# Mutating a minibinder against a fungal short chain dehydrogenase

The target was a putative short chain dehydrogenase from Sordariomycetes.

Target sequence: MSSYVITGVSRGIGFEFLNQISADSANTIIGLVRDKAATEKKINEELGSRSNVHIIQADITDYDALKKSVDEVSAIVNGSLDYLIANAGFISGWSAYHGLGSLGNDHQRLEEDLLECFRINVIGNIHLFNLYTPLIMKGRVKKVISLTSGFADNDLTTGYGIDVAGPYTISKAAMNTAVAKFSAEYAEKGVLFLSIAPGAVEVGQDKNCKS

Starting binder: DDFAEELQELIVLALLKKVIKSDSNDPAVLRDAARQVRRFFGGALAEFKKMSEDEREELLDELRKEVKQ

Modelled complex:
Amino acid sequence: MSSYVITGVSRGIGFEFLNQISADSANTIIGLVRDKAATEKKINEELGSRSNVHIIQADITDYDALKKSVDEVSAIVNGSLDYLIANAGFISGWSAYHGLGSLGNDHQRLEEDLLECFRINVIGNIHLFNLYTPLIMKGRVKKVISLTSGFADNDLTTGYGIDVAGPYTISKAAMNTAVAKFSAEYAEKGVLFLSIAPGAVEVGQDKNCKS
Amino acid sequence: DDFAEELQELIVLALLKKVIKSDSNDPAVLRDAARQVRRFFGGALAEFKKMSEDEREELLDELRKEVKQ
């Protein structure tokens, strides 16, 4: 029996993980989302009623909403939390498929995109971690997981010529460093902080060129 | 491409479940376990251009089963 807070559960990986974990009624799953009503509708339509799933409206860019969500989560999980899974993120359609060089043709929009990615993907998740770590430390599992991008890896980027999504992947690289800093700070207290991404370089790269 | 996106999502889900099921909170232990998952599935991500559509769909079916367990 374990308790989970997952951000960004309205679609994609967050939704599917919520689906799989909540199939065990002994687990308690709390999703933090921007649109509670839409998310609850989707869950009811696709998964049916699951009494162990709770959806809380909390935009990670709104510190006061995040702080309030801690009290709501605490009431549901009786003061202790096992898992925090930071899956929510932002990538703009404007920057997703273009290089930083070409995006520089509109320098003001590029600056705004970079700052927005940093505000959501870095600052928001740092606040999430700080606000939720006290509940995590009272849990028996003590795992904090950040979902990141393999495109934030410099070796993958240069090795595969990945020139798109710069603002997003820069923010994810910054967040990877933040996770490493939290990992170092809380290691003696037994709290895991770990970044997870798919990594093609580690598992099938025949580009190592033994020759 | 839809195959590569689904493969990446299944890899992330497999990694996440591996971390959840582990009794260890040692990052080095979890990175080793994650490396094993990435090695098994990430080879397909690097080589999927060589695979036929039938081979790709068979691989996705196998991964979908693995992730849902």
């Amino acid at each position: 029996m374990s308790s989970y807070v997952i951000t960004g559960v309205s679609r994609g990986i967050g939704f599917e993980f919520l689906n799989q974990i909540s199939a065990d009624s002994a687990n308690t799953i709390i999703g933090l989302v921007r649109d509670k009503a839409a998310t609850e509708k989707k869950i009811n339509e696709e998964l049916g009623s699951r009494s162990n799933v709770h959806i809380i409206q909390a935009d990670i860019t709104d510190y006061d909403a995040l702080k309030k969500s801690v009290d709501e989560v605490s009431a549901i999980v009786n003061g202790s939390l096992d898992y925090l899974i930071a899956n929510a993120g932002f990538i703009s359609g404007w920057s997703a498929y273009h290089g930083l060089g070409s995006l520089g043709n509109d320098h003001q929009r590029l600056e705004e995109d970079l700052l927005e990615c940093f505000r959501i993907n870095v600052i928001g998740n740092i606040h999430l971690f700080n606000l939720y770590t006290p509940l995590i430390m009272k849990g028996r599992v003590k795992k904090v997981i950040s979902l990141t991008s393999g495109f934030a890896d410099n070796d993958l980027t240069t090795g595969y010529g990945i020139d798109v999504a710069g603002p997003y992947t820069i923010s994810k690289a910054a967040m990877n460093t933040a996770v490493a800093k939290f990992s170092a700070e809380y290691a003696e207290k037994g709290v895991l902080f770990l970044s997870i991404a798919p990594g093609a370089v580690e598992v099938g790269q025949d580009k190592n060129c033994k020759s | 491409d839809d195959f590569a996106e689904e493969l990446q999502e299944l890899i992330v889900l497999a990694l996440l479940k591996k971390v959840i099921k582990s009794d260890s909170n040692d990052p080095a232990v979890l990175r080793d376990a994650a490396r094993q998952v990435r090695r098994f599935f990430g080879g397909a991500l690097a080589e999927f251009k060589k695979m036929s559509e039938d081979e790709r769909e068979e691989l996705l079916d196998e991964l979908r089963k693995e992730v849902k367990q």

All structures and binding changes described here were predicted by a computational model, and none was measured.

## 1. S24D/G43Q/A46Y

The S24D/G43Q/A46Y variant showed poorer predicted binding than the starting design, which remained the incumbent. In the binder's loop, Ser24 had formed a backbone hydrogen bond with target Lys143, whereas Asp24 only grazed that residue. On binder helix 2, Tyr46 reached target Tyr160, and position 43 still made no lasting contact. The loosened loop may have cost more than the new aromatic contact supplied.

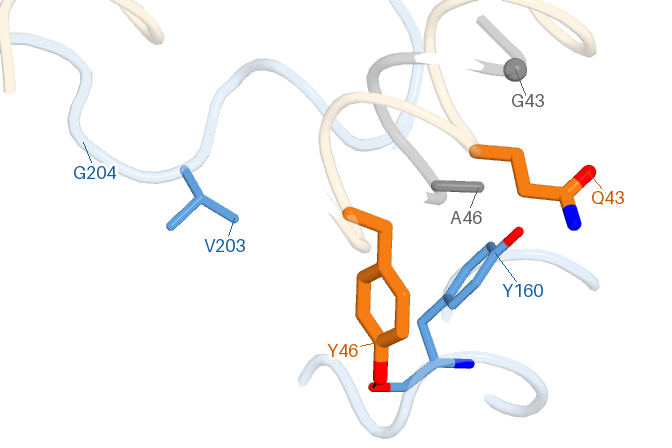
A46Y and G43Q near target Tyr160, Val203 and Gly204, with old side chains gray, new ones orange and target residues blue. Here and below, any dashes link polar atoms that lie close in one sampled model; a bond that most other predictions lack is treated as absent in the text.

## 2. V19F/K68R

Predicted engagement of the target by the V19F/K68R variant waned sharply, and the incumbent stayed. On binder helix 1, Val19 had rested against the target's strand residues Ile145, Leu194 and Ile196. Phe19 exchanged Ile145 for Val201, and binder Ser24 lost its bond to target Lys143, suggesting that the ring fitted this site badly. A new salt bridge from Arg68 on helix 3 to target Glu16 did not rescue the variant.

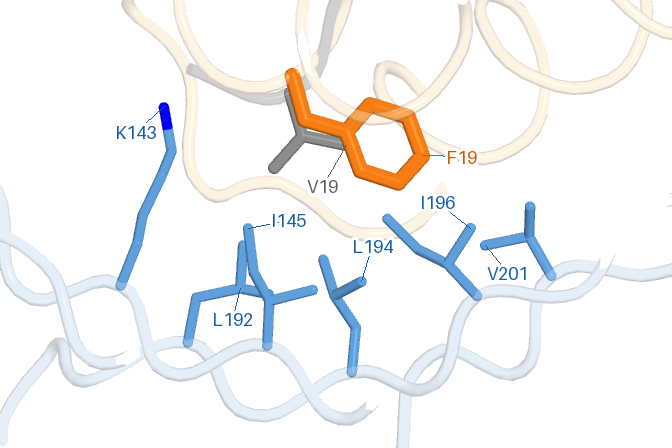
V19F with target Lys143, Ile145, Leu194, Ile196 and Val201.

## 3. I20M/S24Y

I20M/S24Y left the binder's predicted hold much looser than the incumbent's, and both mutations were dropped. No reliable binding arrangement emerged. Binder Ile20 had nestled among target Tyr4, Phe17 and Tyr83, while Ser24 had bonded to target Lys143. A longer methionine might disturb the aromatic site, or a bulky tyrosine the loop, but the two effects could not be separated.

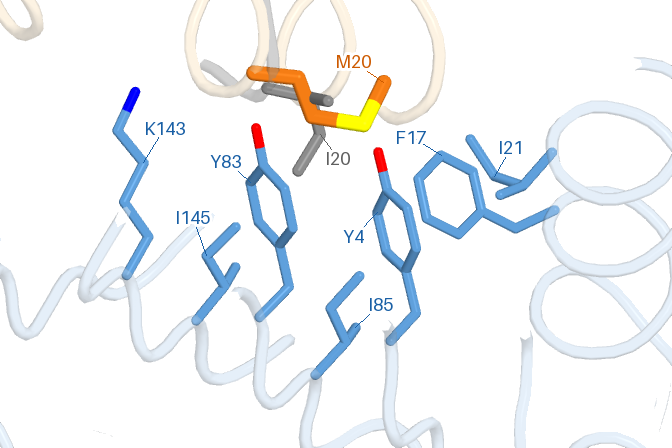
I20M with target Tyr4, Phe17, Tyr83 and Ile85.

## 4. I20V/R38Q

The I20V/R38Q variant showed essentially unchanged predicted binding and did not replace the incumbent. Binder Val20 kept isoleucine's aromatic neighbors and its backbone hydrogen bond to target Tyr83, so a smaller branched side chain seemed sufficient. On helix 2, Gln38 gave up arginine's hydrogen bond to the backbone of target Ala197. Either that bond mattered little, or gains elsewhere, such as binder Leu16 meeting target Ile196, offset it.

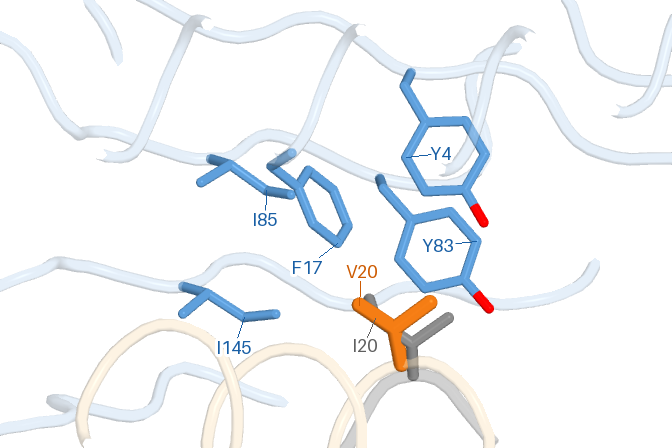
I20V with target Tyr4, Phe17, Tyr83 and Ile85.

## 5. I11L/I20V

Predicted engagement by the I11L/I20V variant intensified, making it the new incumbent. On binder helix 1, Ile11 had lain against target Pro198, and Leu11 reached Val201 as well. Leucine branches farther from the backbone, which may have helped it span this nonpolar patch. Binder Val20 retained target Tyr4 and Tyr83 but slipped off Phe17. Leu11 was the likelier source of the gain, although it was never tested alone.

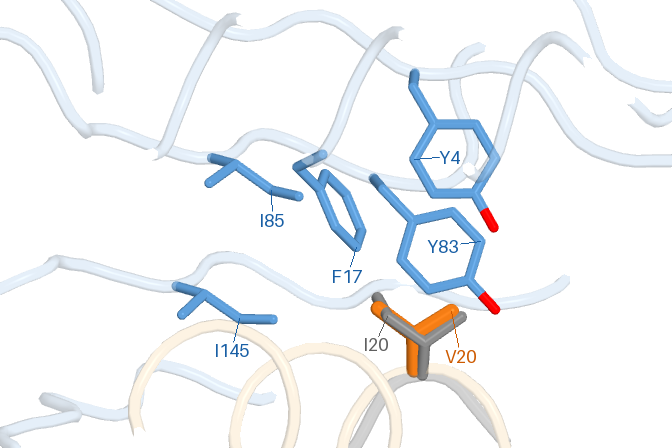
I20V beside target Tyr4, Phe17, Tyr83 and Ile145.

## 6. L13K/K17R/V19F/G42K

L13K/K17R/V19F/G42K left the modelled hold far looser, and the incumbent was kept. The complex could not be placed with confidence. Binder Leu13 had covered target Glu16 and Phe17, Lys17 had hydrogen-bonded to target Gln20, and Gly42 had only brushed target Val201. Phe19 again appeared in a severe loss, consistent with limited room on the target's strands, though any of these mutations could have contributed.

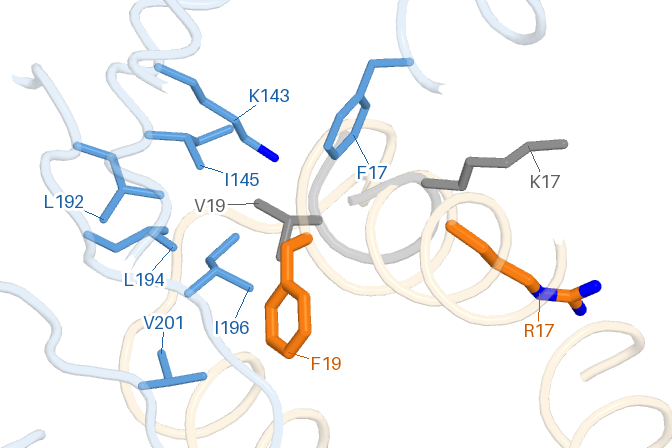
V19F and K17R with target Phe17, Ile145, Leu194 and Ile196.

## 7. L7V/K49Y

The L7V/K49Y variant showed weaker predicted binding and was discarded. On binder helix 1, Leu7 had lightly touched target Val201, which the shorter valine no longer did. Position 49 on helix 2 made no stable contact as either lysine or tyrosine. Binder Leu11 also lost target Val201, and Gln8 lost target Glu202, so Leu7 may have supported its neighbors from the rim.

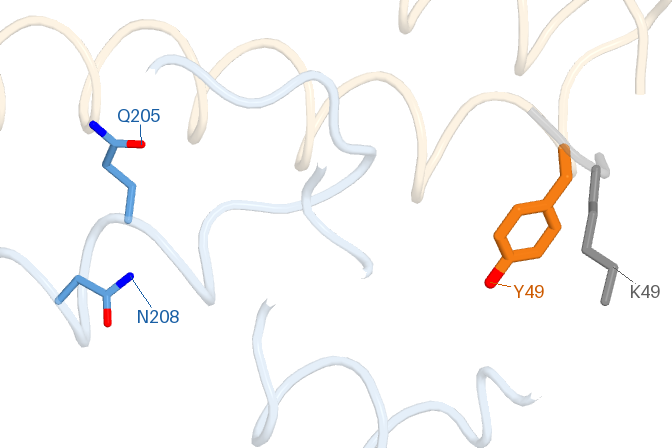
K49Y near target Gln205 and Asn208.

## 8. L13E/N25S/L45E

Predicted engagement by the L13E/N25S/L45E variant persisted about unchanged, so the incumbent stood. Binder Asn25 had hydrogen-bonded to the backbone of target Val141, Lys142 and Gly190, and the shorter serine lost all of this. The binder shifted: Glu13 traded target Glu16 and Phe17 for a backbone bond to Gln20, and Glu45 settled against target Ala200. The shift may have compensated, but the contacts did not clearly explain why such losses were tolerated.

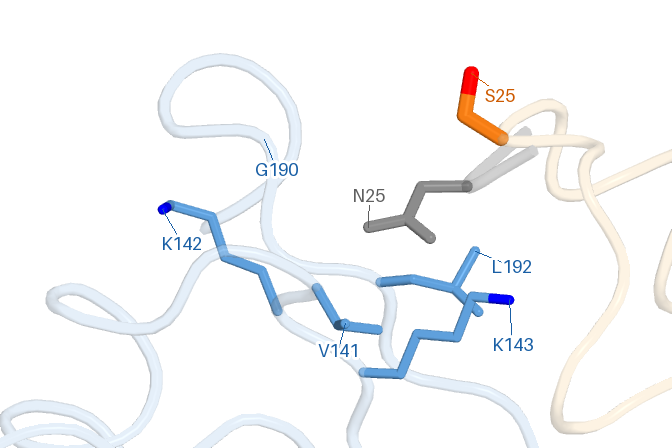
N25S with target Val141, Lys142, Lys143, Gly190 and Leu192.

## 9. V12L/P27A

V12L/P27A left the predicted hold much looser than the incumbent's, and neither mutation was kept. On binder helix 1, Val12 had sat among target Ile13, Leu147 and Pro198, and Leu12 added Ile196 and Ala197. However, the binder moved, pulling Leu11 off target Val201 and Val19 off target Ile196. On helix 2, Ala27 lost proline's contact with target Leu192. Extra packing at one position evidently did not guarantee a better overall fit.

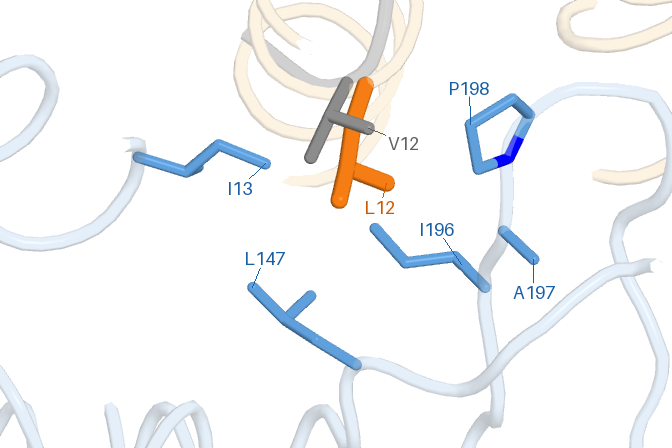
V12L with target Ile13, Leu147, Ile196, Ala197 and Pro198.

## 10. V12D/S22A

The V12D/S22A variant showed poorer predicted binding, leaving the incumbent in place. In the binder's loop, Ala22 preserved serine's backbone bond to target Lys143. Binder Asp12 kept target Ile13 and Pro198 but lost Leu147, and the binder shifted, separating Leu11 from target Val201. Placing a carboxylate among nonpolar side chains, where it cannot easily stay hydrated, was the more plausible cause.

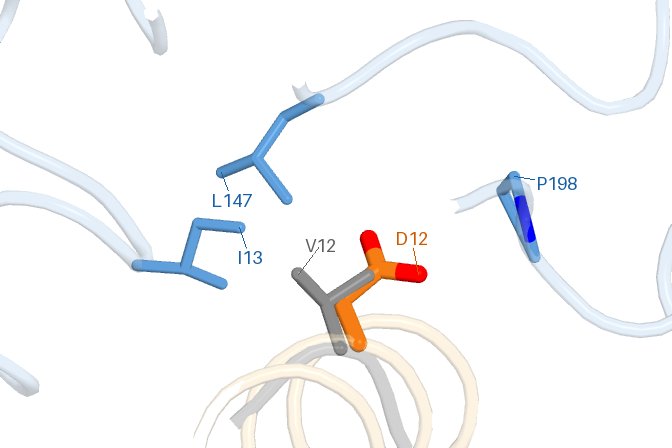
V12D with target Ile13, Leu147 and Pro198.

## 11. E5R/Q8V/P27E/K49E

Predicted engagement by the E5R/Q8V/P27E/K49E variant intensified, and all of these mutations passed into the new incumbent. On binder helix 1, Gln8 had lain against target Pro198 and Glu202, whereas Val8 met Pro198, Val201 and Gln205, probably a better match for the nonpolar patch. Binder position 27 moved from target Leu192 to Leu194, and Ala4 gained target Asn208. Arg5 only skimmed target Gln205, and Glu49 made no persistent contact. No single mutation could be credited.

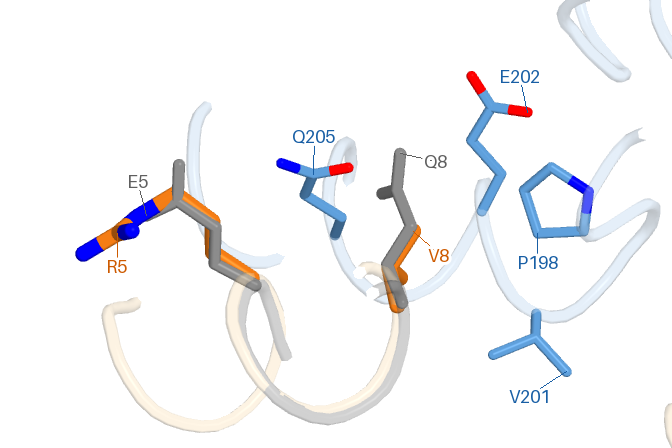
Q8V and E5R with target Pro198, Val201, Glu202 and Gln205.

## 12. V12L/L13F/E27Q/L45V

V12L/L13F/E27Q/L45V left the computed hold looser, and the incumbent remained. Binder Phe13 added target Ile13 to its neighbors, and Gln27 hydrogen-bonded to target Ser183 and the Phe193 backbone. Against this, binder Leu12 lost target Leu147, and both Val8 and position 45 lost target Val201. The new polar bonds apparently did not repay the weakened nonpolar packing.

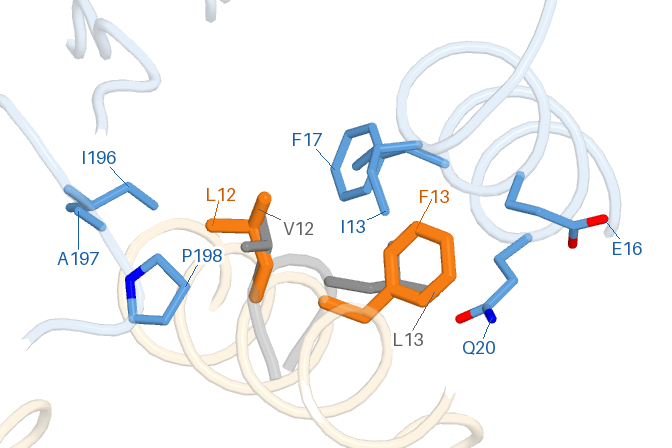
L13F and V12L with target Ile13, Glu16, Phe17 and Pro198.

## 13. L13F/F41L

The L13F/F41L variant showed far poorer predicted binding and was set aside. Binder Phe13 kept target Glu16 and Phe17 and added Gln20, but Glu9 lost target Ile13 and Leu11 lost target Pro198. On helix 2, position 41 exchanged a slight touch on target Val201 for one on Ala200. The ring at 13 may have displaced helix 1, or removing Phe41 may have disturbed the binder's own packing.

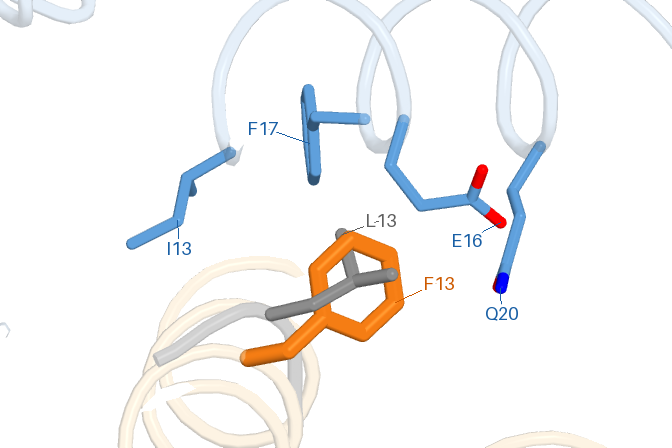
L13F with target Ile13, Glu16, Phe17 and Gln20.

## 14. E9D/V12M/L45R

Predicted engagement by the E9D/V12M/L45R variant intensified, and it became the incumbent. Binder Met12 kept valine's contacts with target Ile13, Leu147 and Pro198 and added Ile196 and Ala197. Leu12 had reached the same residues in variant 9, so contacts alone did not explain the gain, though unbranched methionine may adapt more easily. Binder Arg45 replaced leucine's packing against target Val201 with a hydrogen bond to its backbone, and Asp9 stayed on target Ile13. Their separate contributions remained unknown.

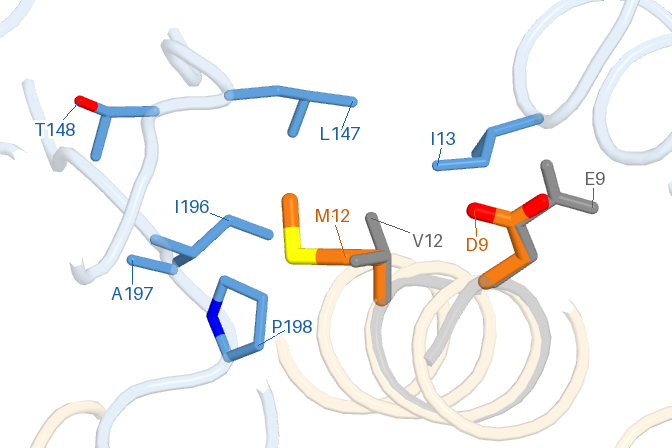
V12M and E9D with target Ile13, Leu147, Ile196, Ala197 and Pro198.

## 15. L13R/L15I/L16Y

L13R/L15I/L16Y left the predicted hold far looser, so the incumbent was retained. The model found no dependable placement for the binder. Its Leu16 had sat among target Phe17, Ile85, Ile145 and Ile196, a nonpolar site probably ill suited to tyrosine's bulk and hydroxyl group. Arg13 also put a charge where leucine had covered target Phe17, while the Leu15 replaced by isoleucine had touched the target only lightly.

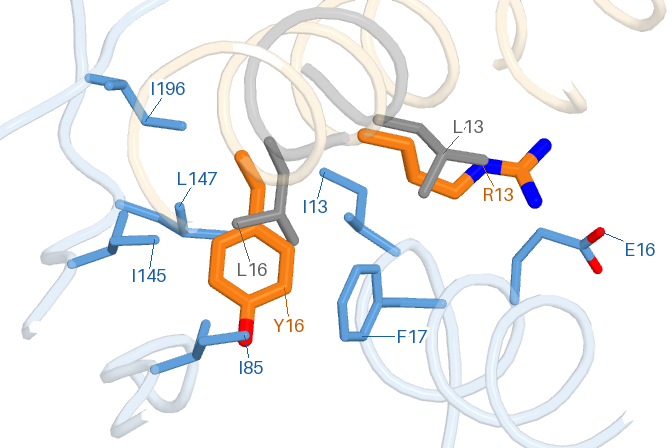
L16Y and L13R, laid onto the earlier design's pose, with target Glu16, Phe17, Ile85, Ile145 and Ile196.

## 16. V19W/V20I/N25R/E49Q

The V19W/V20I/N25R/E49Q variant showed much poorer predicted binding and was not adopted. Again no trustworthy complex emerged. Binder Ile20 had been accommodated in the starting design, making it an unlikely cause. Trp19 repeated the pattern of a large ring where valine had fitted against target Ile145 and Leu194. The other mutations also put at risk binder Asn25's bonds to the target backbone and a bond that Glu49 had by then formed with target Gln205.

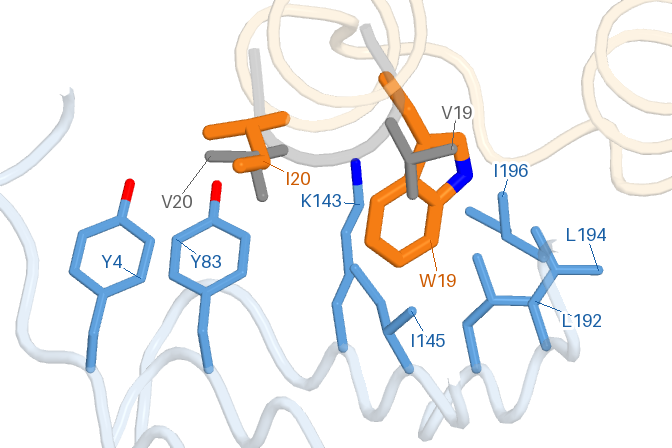
V19W and V20I with target Tyr4, Tyr83, Ile145 and Leu194.

## The final design

Variant 14 was the best overall, with a confidently modelled interface and far better predicted binding than the start. It carried E5R, Q8V, E9D, I11L, V12M, I20V, P27E, L45R and K49E.

Final binder: DDFARELVDLLMLALLKKVVKSDSNDEAVLRDAARQVRRFFGGARAEFEKMSEDEREELLDELRKEVKQ

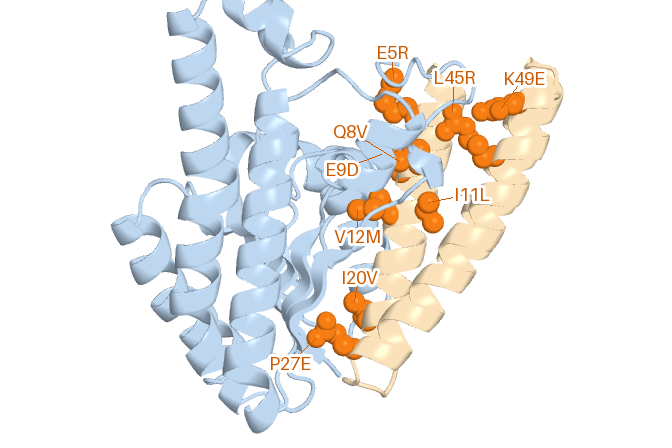
The final complex, with the target pale blue, the binder pale orange and side chains that differ from the start shown as orange spheres.

## What the predictions favor

The predictions favor a binder helix with a nonpolar, mostly aliphatic face. Val8 and Leu11 covered target Pro198 and Val201, and Met12 spanned target Ile13, Leu147 and Ile196 to Pro198. Leu16 and a compact Val19 lay on the target's strands around Ile145, while valine or isoleucine at 20 suited target Tyr4 and Tyr83.

Polar groups belonged around this face. The binder's loop backbone bonded to target Lys143, Arg45 to the target's Val201 backbone, and Glu27 and Glu49 to target Ser183 and Gln205. The side-chain bonds of binder Asn25 and Arg38 could be lost with little predicted change, at least alongside other mutations.

The predictions argue against aromatic rings at binder positions 13, 16 and 19, positive charge at 13, aspartate or leucine at 12, and methionine at 20. Each appeared only in combinations, so these are cautions rather than isolated effects. Above all, the model favored side chains that extended the nonpolar packing without pulling their neighbors off the target.